Design review of a minibinder against a phage protein

The target is a phage protein, or possibly one domain of it: MTKFSLIPNPTFSATASIPRAGAEDGKLTFTFRHKTLEELRAMDERLQKAAEGKKAIVEPQADYLMEIVEGWALPDEFTRDNVIVLLQNYPRAFDSIGLAYTKELMGMREKN

The starting design is a 91-residue minibinder: MKKLSEEAKEIAREAAEIILEAYGPSKESEIPFGGFSLPGMYLIKEGNATLEEVIRKARRYLRVSKNLKSPESKEQREKIKKLLEELEKLQ

The two are predicted to dock like this:
Amino acid sequence: MTKFSLIPNPTFSATASIPRAGAEDGKLTFTFRHKTLEELRAMDERLQKAAEGKKAIVEPQADYLMEIVEGWALPDEFTRDNVIVLLQNYPRAFDSIGLAYTKELMGMREKN
Amino acid sequence: MKKLSEEAKEIAREAAEIILEAYGPSKESEIPFGGFSLPGMYLIKEGNATLEEVIRKARRYLRVSKNLKSPESKEQREKIKKLLEELEKLQ
Repeated sequence: MTKFSLIPNPTFSATASIPRAGAEDGKLTFTFRHKTLEELRAMDERLQKAAEGKKAIVEPQADYLMEIVEGWALPDEFTRDNVIVLLQNYPRAFDSIGLAYTKELMGMREKN
Repeated sequence: MKKLSEEAKEIAREAAEIILEAYGPSKESEIPFGGFSLPGMYLIKEGNATLEEVIRKARRYLRVSKNLKSPESKEQREKIKKLLEELEKLQ
């Protein structure tokens, strides 16, 4: 049991449920970076600005994920290029990963 | 920069919930991806945002959703337009 500390552990794990065409959702576990509320607001602003006026948003989304993710439970190396491959192949992955991150980071666990 | 009043927090929460329904991981969602971060939308829902930040998010939603044509998306857009008008009055 870890004692409560003012400074949280720098990382935590959570599993995203990623919709797949013709199959059940794929479960993919990420090692996420802890971020303060101030950092989350700044990162959101950067994502929004980078996506502004663009036809494709996959690269801004990948940059955001590189900021909040340290690694994943895949044999493929965790790199920006491979994150882009994930986002290109699974259109809902960004939202699913964001949901898993938000639920764990902000304590949004269901009580029932 | 203005902090949210209690009235503005209620309006922002409603707007965030509408946008989160449209921008979801579900295969049934009409907006498959957006330039929104989910933590950012949840900060707004919890009142952890400025009035300017909320207005900017609502305006972006209307921009990225302008070509959606379903009855649901049209209804969602109209609700956000009304909420945005209310937020702008509070500036």

The site is mostly helical. On the target, Leu37, Leu40, Tyr64, Gly98, Leu99, Thr102 and Met106 form a largely nonpolar surface, bordered by polar residues including Arg41, Asp44, Glu45, Gln48, Arg92 and Asp95. The binder meets it with three helices and the long loop between the first two. All structures and outcomes here are computed, and no binding has been measured. Each variant is made from the best design so far, called the reference, and compared with it.

For the E30S variant, we'd expect binding to be weaker than the starting design's. Binder Glu30 sits in the loop without a steady target contact, and the serine version cannot be placed confidently, so the contacts leave the loss unexplained.

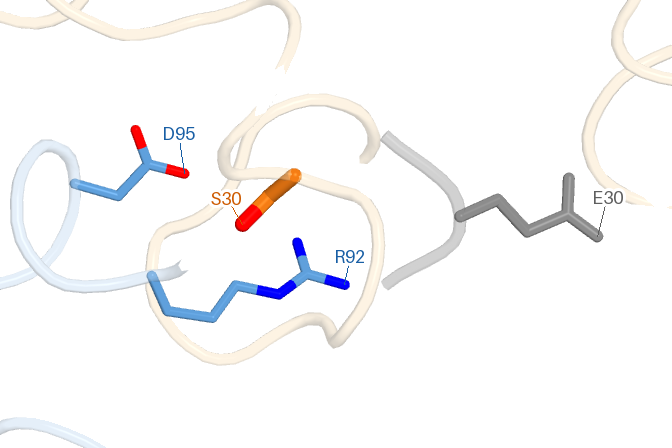
E30S laid onto the earlier pose near target Arg92 and Asp95, with the old side chain gray, the new one orange and target residues blue. Only one of the repeated predictions is pictured each time, with dashes for its possible hydrogen bonds; the text counts only contacts that most of the models share.

There is reason to expect that F33G makes binding much weaker. Phe33, in the binder's loop, rests against target Ile57 and Pro91, whereas the glycine variant has no reliable pose. Removing the ring probably both costs nonpolar contact and loosens the loop.

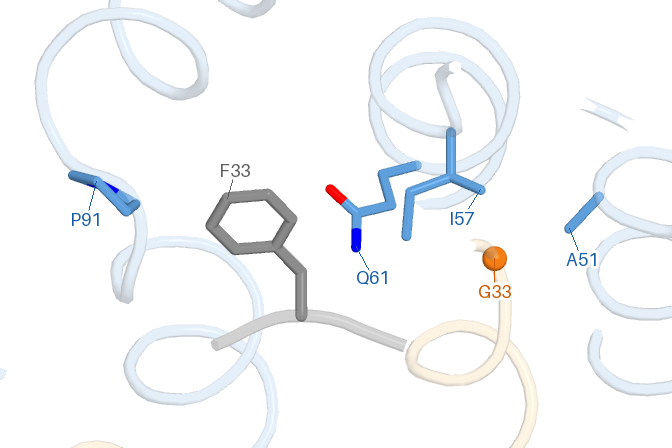
F33G laid onto the earlier pose, with target Ala51, Ile57, Gln61 and Pro91.

The binder with S29N is predicted to be comparable to the reference, which stays. Either loop residue hydrogen-bonds to target Arg92 through its backbone, which may be why the swap matters little. Binder Ser37 adds a hydrogen bond to target Tyr64 without evident benefit.

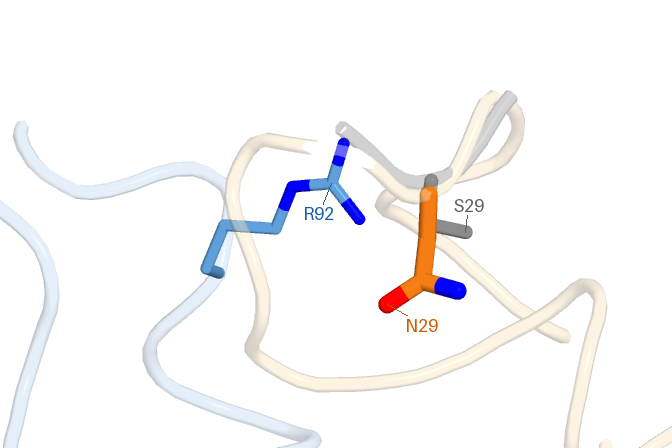
S29N beside target Arg92.

The model says G24D+E28P greatly strengthens the interface, and this becomes the reference. In the binder's loop, position 24 keeps its backbone hydrogen bond to target Arg92, which Pro28 grazes where Glu28 had no steady contact. Binder Lys57 gains packing against target Gln48, while binder Tyr23 loses its contacts with target Asp95 and binder Ser26 its bond to Arg92. Proline may stiffen the loop and aspartate may suit the nearby arginine, but neither mutation can be credited alone.

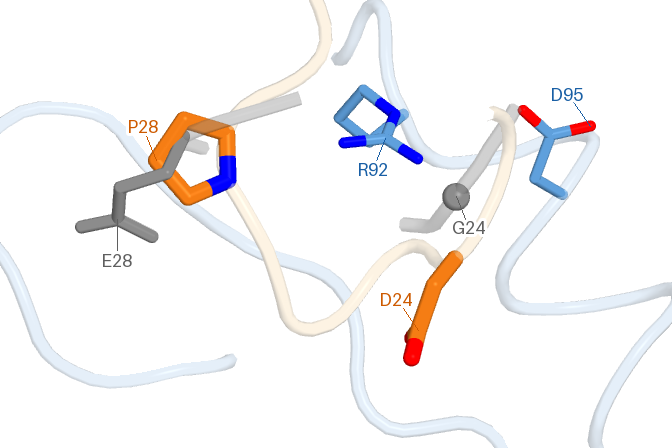
G24D+E28P with target Arg92 and Asp95.

Tighter binding is computed for L38I, which is carried forward. In the binder's second helix, Leu38 touches target Asp95 and Leu99. Isoleucine keeps both and adds target Gly98, as does neighbouring binder Pro39. Branching closer to the backbone may better fit the shallow surface that a glycine leaves.

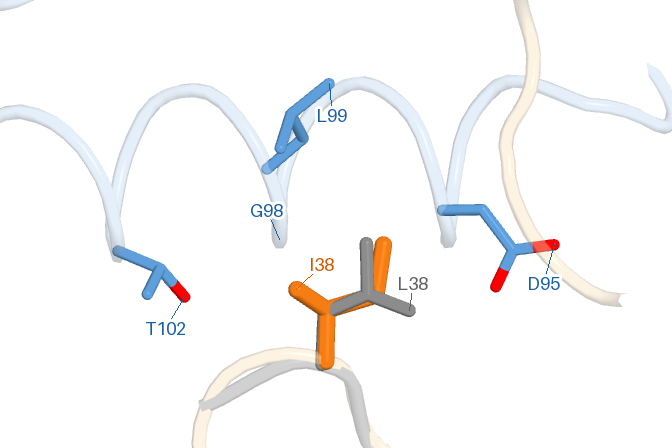
L38I with target Asp95, Gly98, Leu99 and Thr102.

For L43H, we'd expect binding to be far weaker than the reference's. Binder Leu43, also in the second helix, nestles against target Leu37, Leu40, Arg41 and Met106. With histidine no dependable pose emerges, plausibly because a polar ring suits this greasy patch poorly.

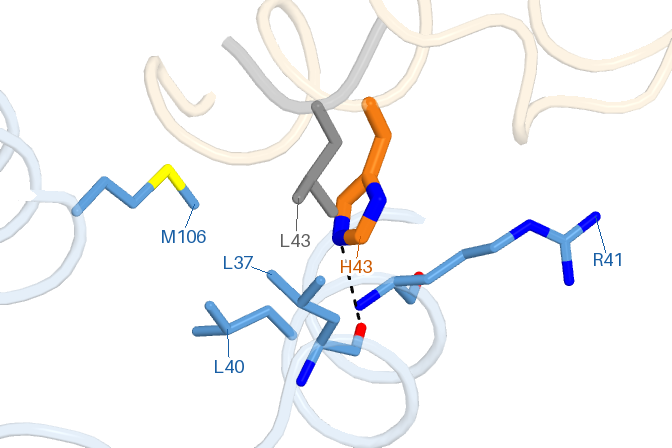
L43H with target Leu37, Leu40, Arg41 and Met106.

There is reason to expect that F33V+E53R makes binding neither stronger nor weaker, so the reference stands. Binder Phe33 has no steady contact in this reference, and valine only brushes target Ile57. In the binder's third helix, position 53 trades a salt bridge with target Arg41 for one with target Asp44, while still lying against Arg41. Binder Leu43 loses target Met106. One bridge may substitute for the other, though the mutations could also offset each other.

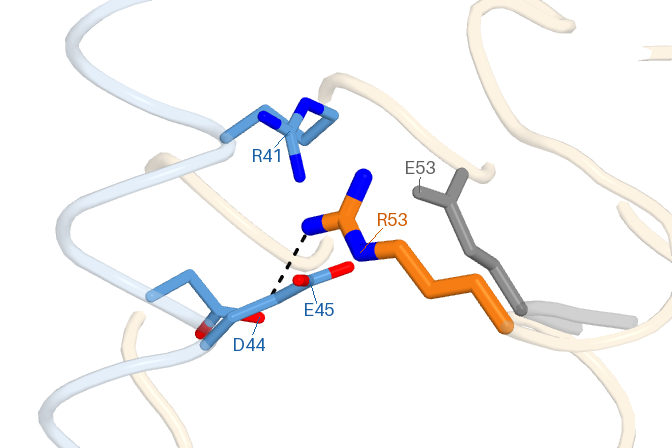
E53R with target Arg41, Asp44 and Glu45.

The binder with S37H is predicted to be a far weaker hit than the reference. Ser37, at the end of the binder's loop, hydrogen-bonds to target Asp44 and Tyr64. Histidine keeps the Tyr64 bond and reaches target Leu47, but merely presses against Asp44. Binder Ile38, Pro39 and Leu43 all lose some packing, suggesting that the ring displaces the second helix.

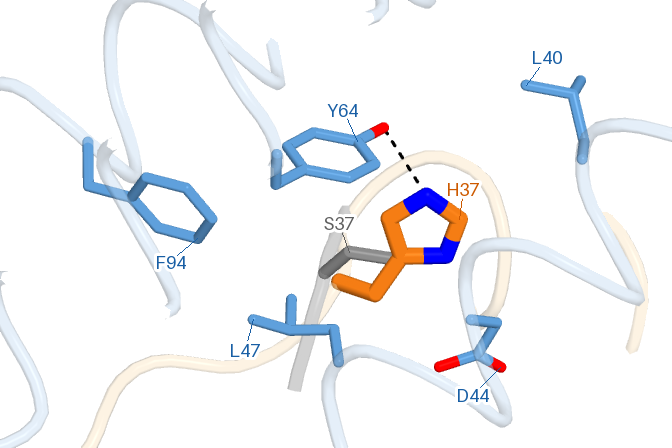
S37H with target Leu40, Asp44, Leu47, Tyr64 and Phe94.

The model says Y23L strengthens the interface, and it joins the reference. Tyr23, in the binder's first helix, lies against target Asp95 at this stage and makes a backbone hydrogen bond to target Arg92. Leucine retains just the backbone bond. The aromatic ring seems dispensable, but the contacts do not explain the gain.

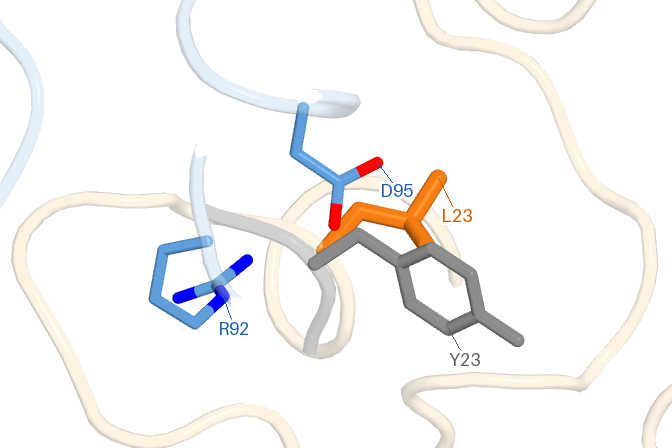
Y23L with target Arg92 and Asp95.

Weaker binding is computed for P25E. Pro25, in the binder's loop, sits against target Asp95, Ser96 and Leu99, whereas glutamate has only a glancing contact with target Arg92. Lost packing is the likely cost, and a negative charge near Asp95 may add to it.

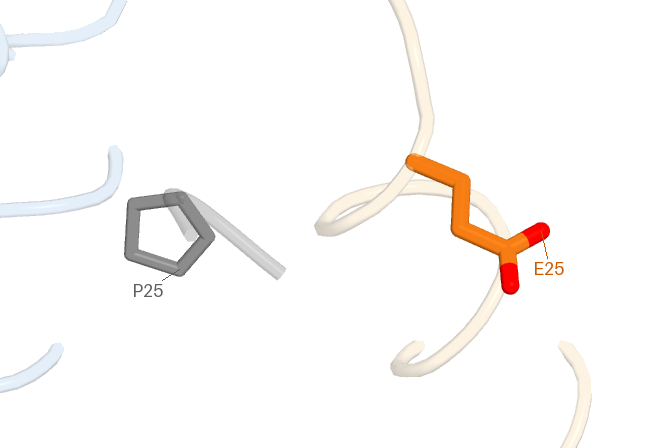
P25E with the old binder laid onto the new pose and no target residue close enough to draw.

For K27Q+S37F, we'd expect binding to be far weaker than the reference's. Binder loop position 27 keeps its backbone bond to target Arg92. Binder Phe37 contacts target Asp44, Leu47 and Phe94 but cannot make serine's hydrogen bonds to target Asp44 and Tyr64. That is a plausible cost, although this variant alone cannot divide the blame.

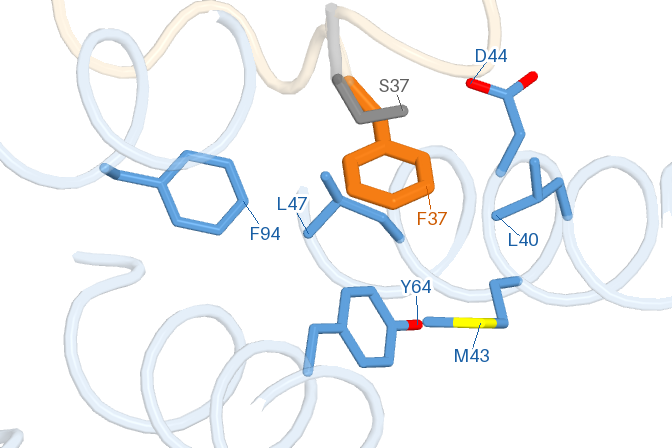
S37F in the double variant, with target Asp44, Leu47, Tyr64 and Phe94 among the residues drawn.

There is reason to expect that S37F alone makes binding weaker. The ring spreads over target Asp44, Leu47, Gln48, Tyr64 and Phe94, but serine's hydrogen bonds disappear and binder Arg60 leaves Gln48. Extra packing apparently cannot replace those polar contacts. The loss is smaller than with K27Q included, suggesting that K27Q carries a further cost in that pairing.

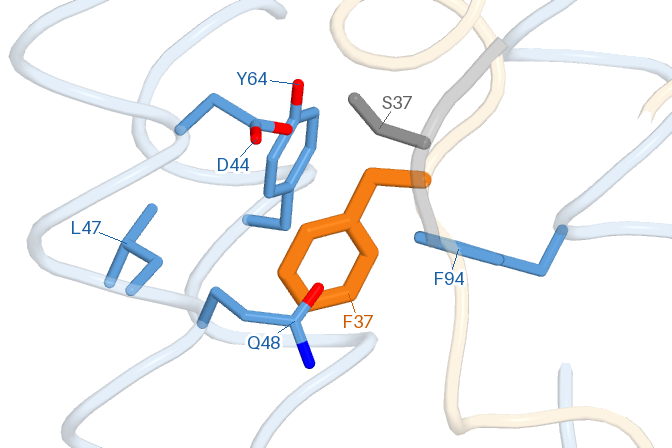
S37F with target Asp44, Leu47, Gln48, Tyr64 and Phe94.

The binder with P25H is modelled as a weaker hit than the reference. Histidine leans on target Arg92 and gives up proline's contacts with target Asp95, Ser96 and Leu99. Binder Ser29 and Phe33 also lose their packing against target Arg92 and Ile57, respectively. Since glutamate gives up the same contacts, proline's shape probably matters more than the replacement's charge.

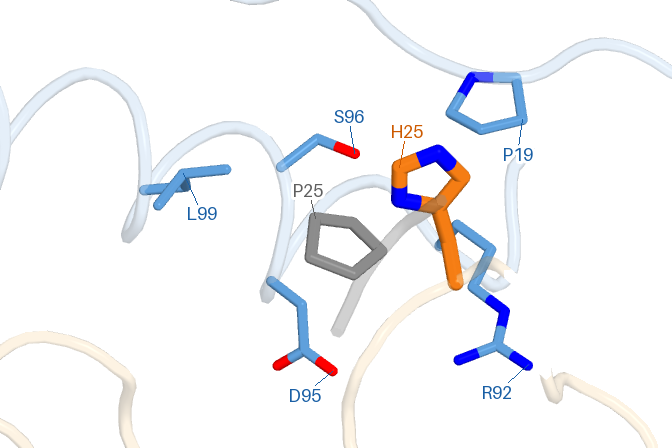
P25H with target Pro19, Arg92, Asp95, Ser96 and Leu99.

The model says G35A weakens the interface. Binder Gly35 skims target Leu47, Gln48, Ala51 and Ile57, and alanine skims all but Gln48. Binder Ile38 gains target Thr102, while binder Ser29 loses target Arg92. These small shifts explain little; the loop may need glycine's backbone freedom.

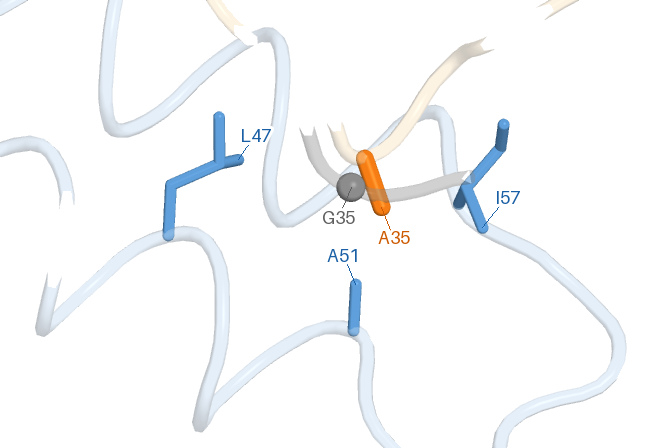
G35A with target Leu47, Ala51 and Ile57.

Weaker binding is computed for L43H, now made in the reference carrying Y23L. This time there is a pose, in which histidine retains target Arg41 but loses target Leu37, Leu40 and Met106. That supports the inference that this patch prefers a nonpolar partner.

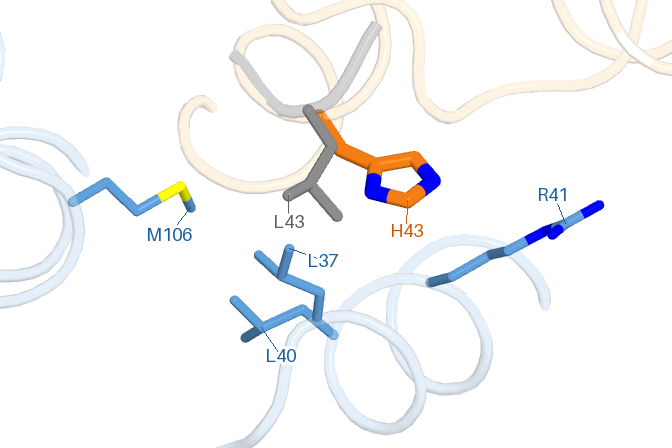
L43H in the later reference, with target Leu37, Leu40, Arg41 and Met106.

For R63E, we'd expect binding to be stronger than the reference's, and the mutation is kept. Arg63, in the binder's third helix, only just reaches target Glu52, and glutamate has no steady contact. Binder Arg60 now settles against Glu52, and binder Ile38 against target Thr102. The benefit may be indirect, since simple charge pairing with Glu52 would favor arginine.

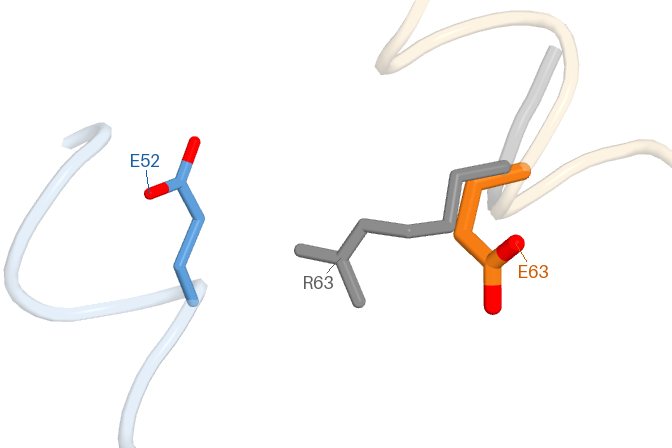
R63E near target Glu52.

There is reason to expect that F36W+L43F leaves binding about the same, and neither is adopted. Either aromatic residue at binder loop position 36 makes only light contact around target Leu47, Gln48 and Phe94. Binder Phe43 keeps target Leu37 and Arg41 but loses Leu40 and Met106. Binder Phe33 gains target Leu47, Ala51 and Gln61, while other losses include binder Ser37's bond to target Asp44. The gains and losses may cancel.

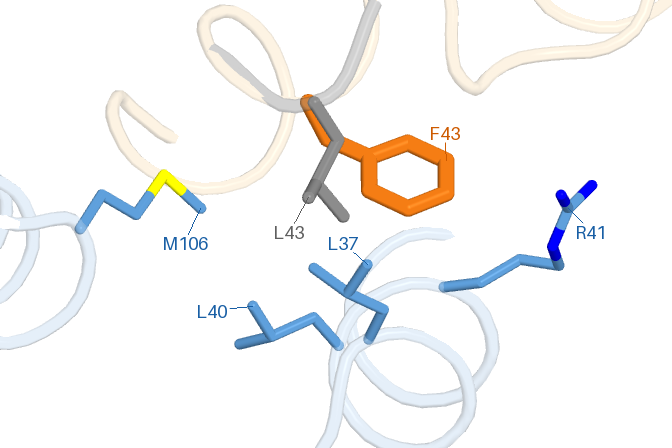
L43F with target Leu37, Leu40, Arg41 and Met106.

The binder with L23V+I38V is predicted to be a weaker hit than the reference. Binder Val23 keeps the backbone bond to target Arg92 but loses the packing against target Asp95 that leucine has in this reference. Binder Val38 no longer reaches target Thr102, and binder Tyr42 loses target Met106. Valine may be too short at either position, but the effects are not separated.

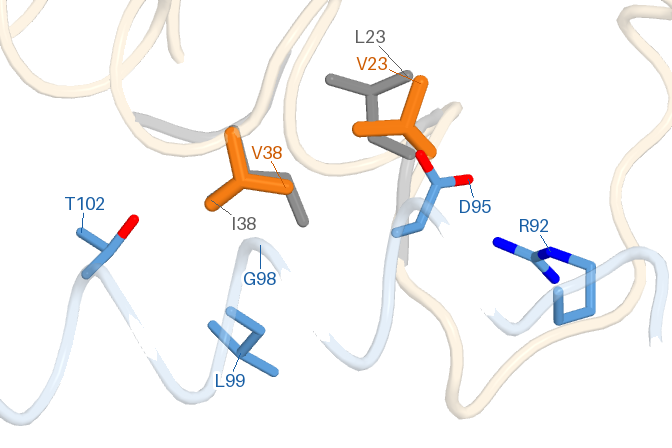
L23V+I38V with target Arg92, Asp95, Gly98, Leu99 and Thr102.

The best design of the series carries Y23L+G24D+E28P+L38I+R63E. Its interface is modelled with confidence, and it is predicted to bind far better than the start: MKKLSEEAKEIAREAAEIILEALDPSKPSEIPFGGFSIPGMYLIKEGNATLEEVIRKARRYLEVSKNLKSPESKEQREKIKKLLEELEKLQ

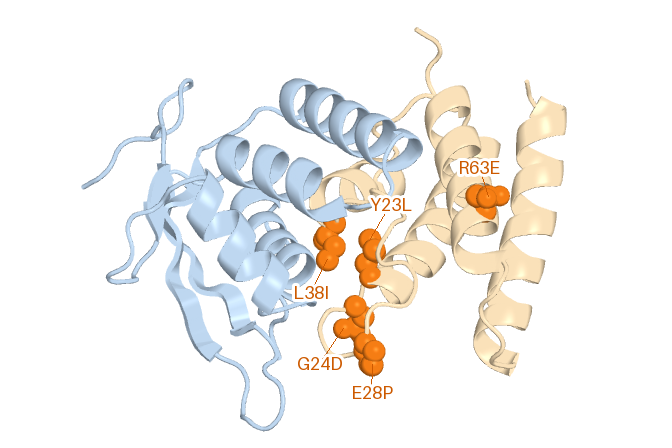
The final complex, with the target pale blue, the binder pale orange and side chains that differ from the start as orange spheres.

The predictions favor a binder that covers the target's nonpolar surface with closely fitting side chains: isoleucine at 38 over target Gly98, Leu99 and Thr102, leucine at 43 against target Leu37, Leu40 and Met106, and proline at 25 against target Asp95, Ser96 and Leu99. At binder position 37 they favor a small residue that can hydrogen-bond to target Asp44 and Tyr64. They also favor the binder's Leu23, Glu63 and paired Asp24 and Pro28, with its Glu30 and Gly35 retained.

Around this centre, the modelled binder holds target Arg92 through backbone bonds from positions 23, 24 and 27. Its Glu53, Arg56 and Lys57 form salt bridges with target Arg41, Glu45 and Asp44, respectively, though no variant tests these in isolation. On the binder, the predictions argue against bulky rings at 37, histidine at 43, glycine at 33, replacing Pro25, and shortening 23 and 38 together.